# Minibinder variants against a Paenibacillaceae DUF4309 domain-containing protein

Target, the DUF4309 domain-containing protein (possibly one domain of it): MTTSLKTITGILILAGMLGLTGCSSGSNDAATASPSAAPASEAPAASQPAASSSSAPSAPPAEASSTASPSAAGGGASSAAVSQDSRKLLEVLLQLAGEGKVPGVEYAAHTGLIDDVEAAWGEPDTKEAAGKGIYATYSKKHVVFGFNKGSRIFDVRSSAADLQKLTLKEIEAVLGKPENRAVNGGDKIYMYQAGKQYELKFIIPDASGTVDHISVFSEQDSINNMAG

Starting minibinder: DFDDFYDFYEFFERYFGDDEDYDDDDLEEYEIFRAYRRNPRRYPVAFLRRILSRPRLRRRFRRNRRRILRYLRDNGYFDLYRVFRGQ

Structure prediction before any mutation:
Amino acid sequence: MTTSLKTITGILILAGMLGLTGCSSGSNDAATASPSAAPASEAPAASQPAASSSSAPSAPPAEASSTASPSAAGGGASSAAVSQDSRKLLEVLLQLAGEGKVPGVEYAAHTGLIDDVEAAWGEPDTKEAAGKGIYATYSKKHVVFGFNKGSRIFDVRSSAADLQKLTLKEIEAVLGKPENRAVNGGDKIYMYQAGKQYELKFIIPDASGTVDHISVFSEQDSINNMAG
Amino acid sequence: DFDDFYDFYEFFERYFGDDEDYDDDDLEEYEIFRAYRRNPRRYPVAFLRRILSRPRLRRRFRRNRRRILRYLRDNGYFDLYRVFRGQ
Repeated sequence: MTTSLKTITGILILAGMLGLTGCSSGSNDAATASPSAAPASEAPAASQPAASSSSAPSAPPAEASSTASPSAAGGGASSAAVSQDSRKLLEVLLQLAGEGKVPGVEYAAHTGLIDDVEAAWGEPDTKEAAGKGIYATYSKKHVVFGFNKGSRIFDVRSSAADLQKLTLKEIEAVLGKPENRAVNGGDKIYMYQAGKQYELKFIIPDASGTVDHISVFSEQDSINNMAG
Repeated sequence: DFDDFYDFYEFFERYFGDDEDYDDDDLEEYEIFRAYRRNPRRYPVAFLRRILSRPRLRRRFRRNRRRILRYLRDNGYFDLYRVFRGQ
């Protein structure tokens, strides 16, 4: 009985709206600014002022369910100019995002609870209210988690240095055209469906033209279920 | 326990939540929920006080009083039930 209240009433398909607005300020300059990604849209150019990696090696096809046609989809576009390292990385990113994860982080969007992260990693450097949740920054790990007041993680972000070498050209050559795009101030946000319930987002500042960070986002866990 | 609390949290969001962006009040509520999750018998008054300190949440409580009290009783949140019933 209580379980049915979770799923049916609260699921609104706001993927387009939340994905467009929620990601717009995901870039945070300092650990304190990370959570503002969702609400402000005027996110600072660098959501992670720490060095964020963008140029990543290519990655081979991933086993994520979102790669339903890995041989056709992954290589279908003219991808001749993409390094093998970047290809491998991008394929791994999409596979992990289909599980709600970013590389190097065992806690996933949708299934993860911030309490478990705190138990394993200690207190975050900051916690701040922003957008549809609370954002906890782990600066030394280059990771930010977004979660609701009930502790459910809905957004996992990484600014690892190897991600920051990636360009839109490489991303499109491996993953194809983005399914959605958004603009947030000086940032472009490119979104891909990952598995059945996740979005993989690449946040690319205009100033650099390379990825500042990625976000793996579970829209259904970011929605408030209001009775009115 | 967290599963039980998460079920309660979804009910709470149904009758007390809104579609506004989170602010510092929401962060404070999170810390109260976190403290409650860690020790459910210790903080029912602080939880109620936080809920009813905001006029919008107090108005929603009054409008949904019977539904909220029934949920708390039927799902075994008896300390919270007693405190909310006195409101």

All structures and binding outcomes here are computed predictions, with no affinity measurements behind them.

## E13W, L27R and Y30H

In the starting binder, Glu13 grazes target residues 224–226, Leu27 lies against target Lys127 and Ile134, and Tyr30 contacts both of those plus Ile114, Phe147 and Lys149. With these replacements, predicted affinity falls sharply. Trp13 reaches target Lys149 and Asn224, but Arg27 loses Ile134, and His30 loses Ile114 and Lys127 while hydrogen-bonding to Ser151. Poorer nonpolar packing and an arginine beside a lysine are plausible causes.

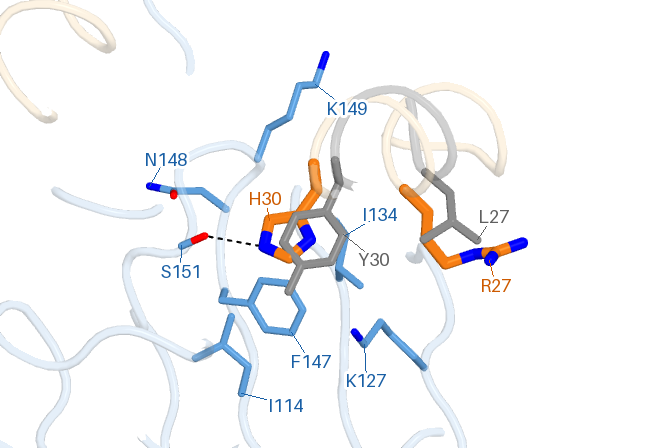
Y30H and L27R near target Ile114, Lys127 and Ile134, with old side chains gray, new ones orange and target residues blue. Dashes in these pictures mark polar contacts in a single prediction; the discussion ignores those that don't recur across predictions.

## F2Y and L48A

Binder Phe2, in the first helix, rests on target Leu113 and Asp115; Leu48 has no lasting target contact. The variant shows a predicted gain and becomes the best design so far. Tyr2 keeps Leu113 and hydrogen-bonds to the target's Gly150 backbone, and in the shifted pose binder Tyr6 bonds to Asn148. The added hydroxyl may anchor this helix, although L48A could also contribute.

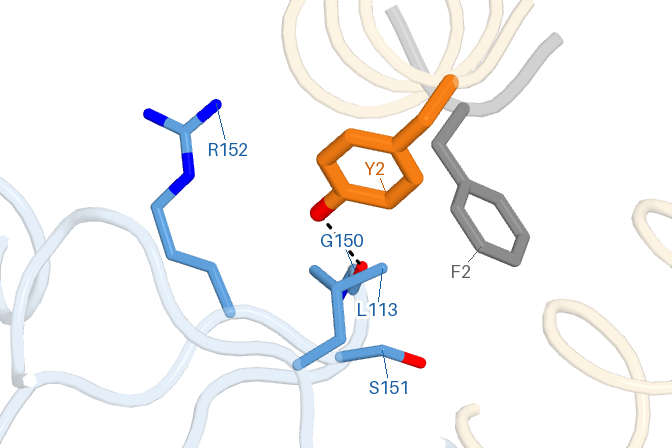
F2Y near target Leu113 and Gly150.

## Y22F and R41G

Binder loop residue Tyr22 lies against target Ala129, residues 131–134 and Lys149, while Arg41 is off the interface. Predicted affinity falls. Phe22 retains the same contacts, so these do not explain the result. The pose shifts, however, and binder Arg38 loses a salt bridge to target Asp115.

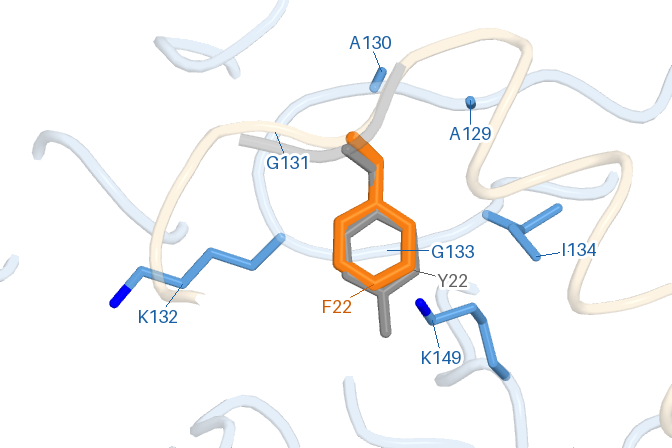
Y22F beside target residues 129–134 and Lys149.

## E10L, D18G and L57Y

Binder Asp18, in the loop after the first helix, touches target Met226; Glu10 and Leu57 make no steady contact. This variant is expected to be a stronger binder, and all three replacements are carried forward into the new best design so far. The Gly18 backbone hydrogen-bonds to target Asn225, and Tyr57 reaches from the fourth helix to bond with Lys149. Glycine's flexibility and the added polar contact may both help, but neither is isolated.

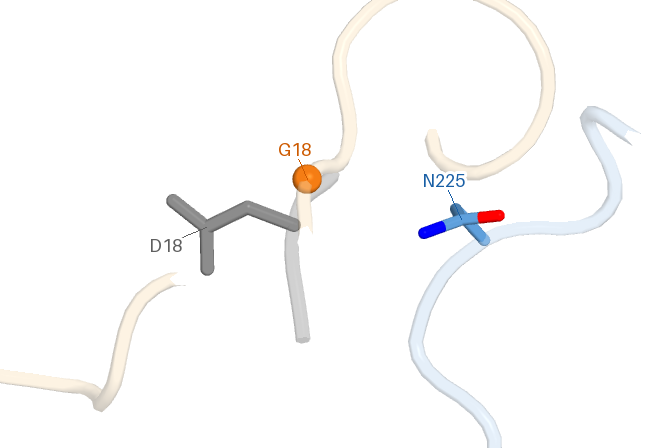
D18G beside target Asn225.

## D24E, E29L and L52M

In the binder's second helix, Asp24 brushes target Ala129 and Glu29 forms a salt bridge with Lys149. Leu52 has no stable target partner. The result is a predicted loss. Leu29 still touches the lysine but cannot pair with its charge, and binder Tyr57 loses its bond there. A new bridge from binder Glu13 to Lys149 apparently does not compensate.

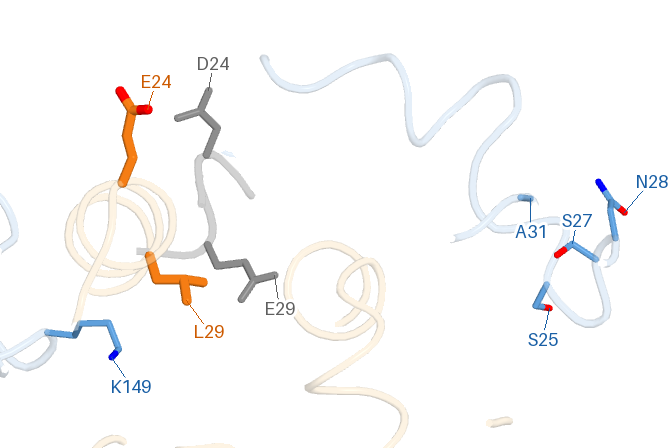
E29L and D24E, with target Lys149 among the residues drawn.

## E29Y and F78N

Binder Glu29, paired with target Lys149, is replaced together with Phe78, which lies off the interface in the fifth helix. Predicted affinity drops steeply. Tyr29 only skims the lysine, again suggesting that the carboxylate matters. Asn78 might also weaken the binder's fold by removing a hydrophobic side chain.

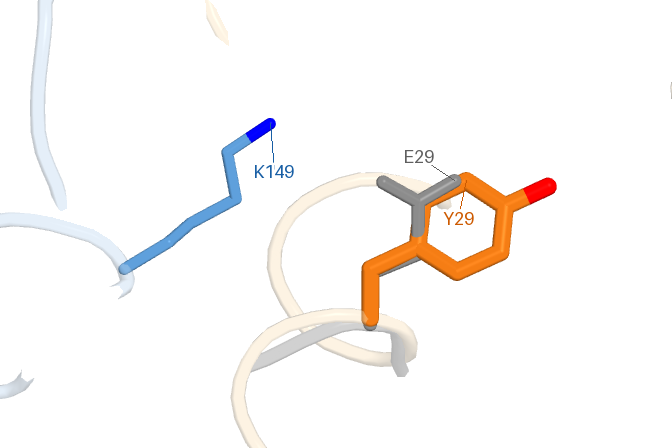
E29Y near target Lys149.

## D4N and R37T

Binder Arg37 forms a salt bridge with target Asp115 and a hydrogen bond with Ser151; Asp4 has no regular contact. A much weaker binder is expected. Short, uncharged Thr37 reaches neither partner, and binder Tyr30 slips off target Ile114. Losing the arginine's anchorage is the likeliest cause.

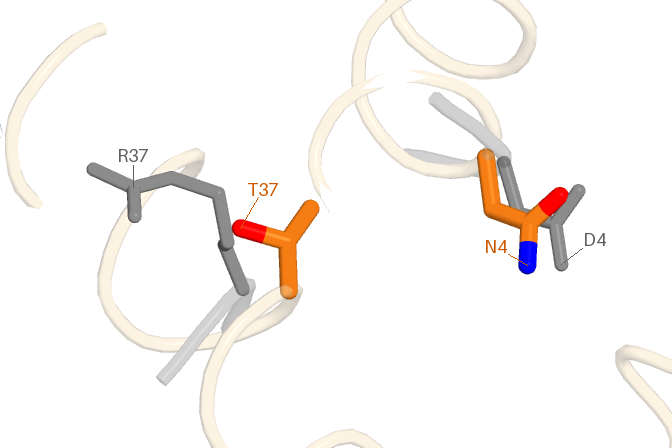
R37T and D4N, with no target residue near enough to draw.

## E13P and R42S

Binder Glu13 now rests against target Asn224, while Arg42 sits in a loop without steady contacts. The predicted loss is large. Pro13 scarcely meets Asn224, and binder Tyr2 and Phe5 lose their hold on target Gly150. Proline, which lacks a backbone NH, may distort the first helix.

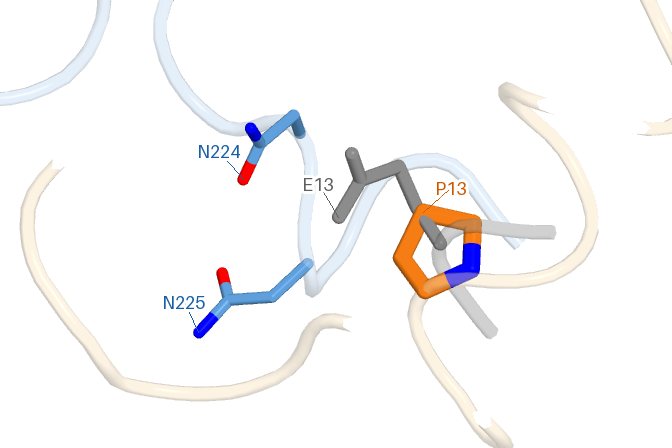
E13P near target Asn224 and Asn225.

## D3E and F16I

Neither Asp3 nor Phe16, both in the binder's first helix, steadily touches the target. Predicted affinity is essentially unchanged, and the replacements are not kept. The longer Glu3 forms a salt bridge with target Arg152, which may be worth little or be offset by packing lost elsewhere.

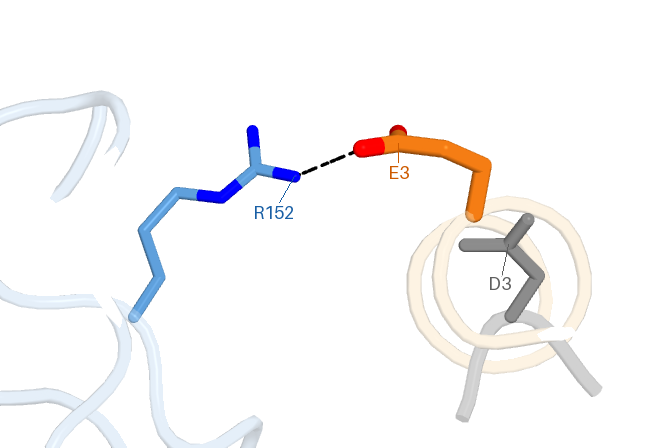
D3E beside target Arg152.

## E13Y and F33E

Binder Glu13 contacts target Asn224, and Phe33 lies against Lys149. Predicted affinity falls markedly, and the complex cannot be modelled reliably, so no new contacts can be assigned. Removing the ring from Lys149 or the carboxylate from position 13 could be responsible.

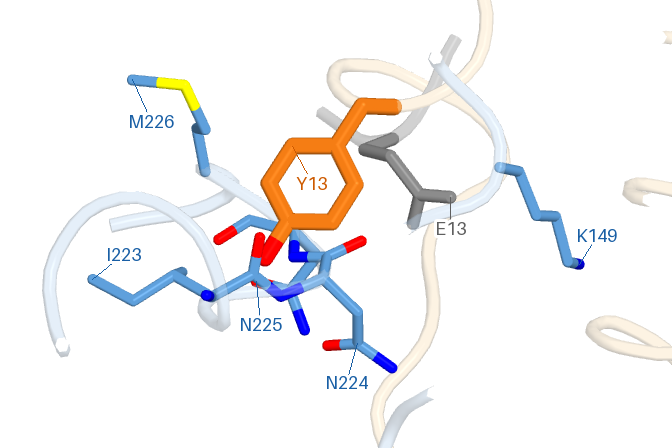
E13Y overlaid on the earlier design's pose, near target Lys149 and Asn224.

## F5H, R37K and Y43F

Binder Phe5 covers target Gly150, Arg37 links Asp115 and Ser151, and Tyr43 grazes Leu14. The variant is expected to bind more weakly. His5 makes only slight contact with Gly150, and Phe43 leaves the target. Lys37 keeps the salt bridge but not the Ser151 bond, hinting that arginine's branched guanidinium group offers more than charge.

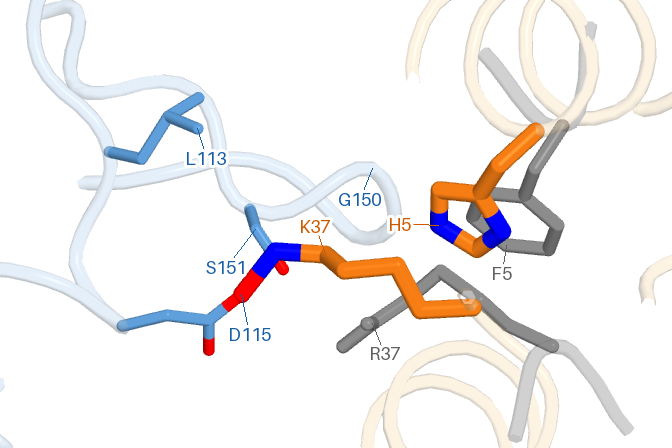
R37K and F5H near target Asp115, Gly150 and Ser151.

## Y9L, E29Q and R42E

Binder Tyr9 spans target Asn148, Lys149 and Gly150, Glu29 pairs with Lys149, and Arg42 has no fixed partner. A large predicted loss follows. Leu9 touches only the lysine, and Gln29 offers it a hydrogen bond in place of the salt bridge. Reduced coverage and weaker charge pairing may both count.

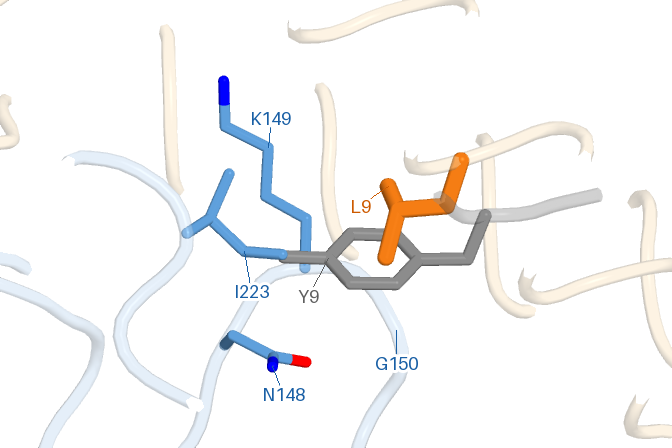
Y9L near target Asn148, Lys149 and Gly150.

## Y6M, F33Y and R41Y

Binder Tyr6 hydrogen-bonds to target Asn148 and lies against Gly150 and Arg152. Phe33 contacts Lys149, and Arg41 is off the interface. Predicted affinity falls substantially. Tyr33 keeps its contact, whereas Met6 loses the hydrogen bond and only brushes its other partners, making Y6M the leading suspect.

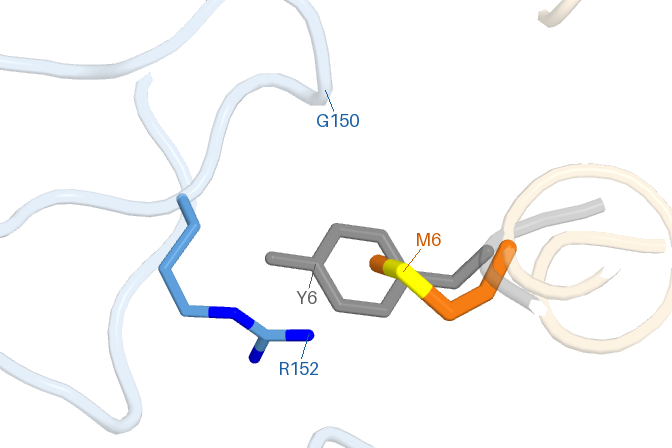
Y6M near target Gly150 and Arg152.

## G18D and Y43G

Binder Gly18, backbone-bonded to target Asn225, reverts to aspartate, and Tyr43, in faint contact with Leu14, becomes glycine. The outcome is a predicted loss. Asp18 bonds through the backbone to target Asn224 instead, and binder Asp19 loses its bond to Lys132. This fits a preference for Gly18, although Gly43 could also loosen the third helix.

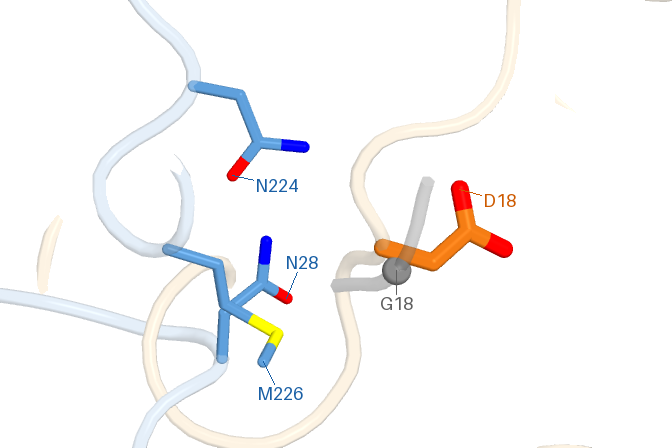
G18D near target Asn224 and Met226.

## Y30F and P40H

Binder Tyr30 sits against target Ile114, Ile134, Phe147, Lys149 and Ser151; Pro40 makes no lasting contact. Predicted affinity holds about level, and the best design so far stands. Phe30 keeps all those partners, suggesting that the ring matters here more than the hydroxyl.

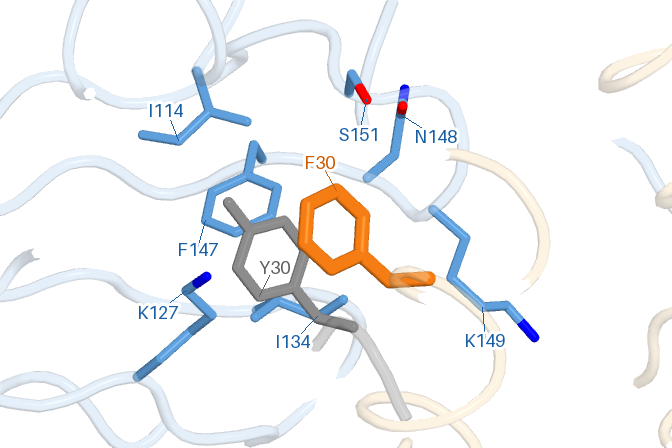
Y30F among target Ile114, Ile134 and Phe147.

## Y22Q and I32A

Binder Tyr22 forms a backbone hydrogen bond with target Gly131 and contacts residues 132–134, Lys149 and Asn224. Ile32 is not steadily engaged. Expected binding weakens. Gln22 retains only Lys132, and binder residues 19–21 also lose contacts, so the tyrosine may help seat the whole loop.

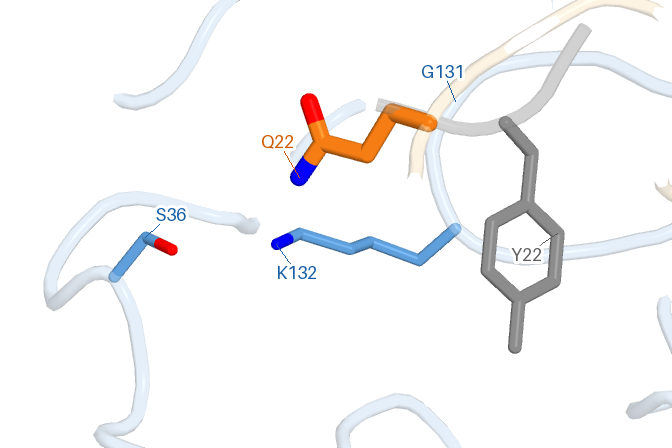
Y22Q near target Gly131 and Lys132.

## D26I, R41A and D79S

Binder Asp26 forms a salt bridge with target Lys149, while Arg41 and Asp79 lack steady contacts. This variant is expected to be a far weaker binder. Ile26 touches more of the target, including Ala129 and residues 132–134, but the bridge is gone and binder Asp19 and Asp21 lose contacts. Extra nonpolar contact seems a poor substitute for the charge.

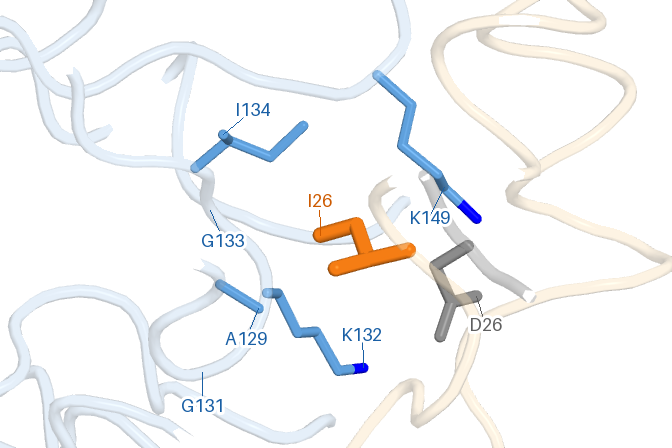
D26I near target residues 132–134 and Lys149.

## The final design and what the target favors

The best design overall carries F2Y, E10L, D18G, L48A and L57Y. Its interface is modelled with confidence, and it is predicted to bind more strongly than the starting design.

Final minibinder: DYDDFYDFYLFFERYFGGDEDYDDDDLEEYEIFRAYRRNPRRYPVAFARRILSRPRYRRRFRRNRRRILRYLRDNGYFDLYRVFRGQ

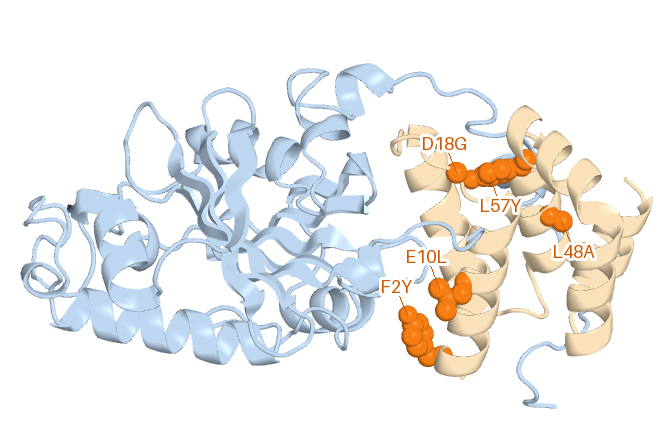
The final complex, with the target pale blue, the binder pale orange and side chains that differ from the start as orange spheres.

Every variant combines replacements, so preferences at single positions are inferences. The predictions favor surrounding target Lys149 with carboxylates from binder Asp26 and Glu29, aromatic rings from Tyr9, Tyr22 and Phe33, and a hydrogen bond from Tyr57.

Along the first helix, they favor aromatics at binder positions 2, 5 and 6 over target Gly150, with tyrosines at 2 and 6 for hydrogen bonding. The following loop appears best served by Gly18 and Tyr22. In the second helix, Leu27 and either tyrosine or phenylalanine at 30 suit the nonpolar patch around target Ile134, while Arg37 engages both Asp115 and Ser151.

Changes to avoid, because they accompany predicted losses, include neutralizing binder positions 26 or 29, shortening Arg37, removing interface rings, and replacing Glu13 with proline or a bulky aromatic. Additional contacts alone do not ensure a predicted gain.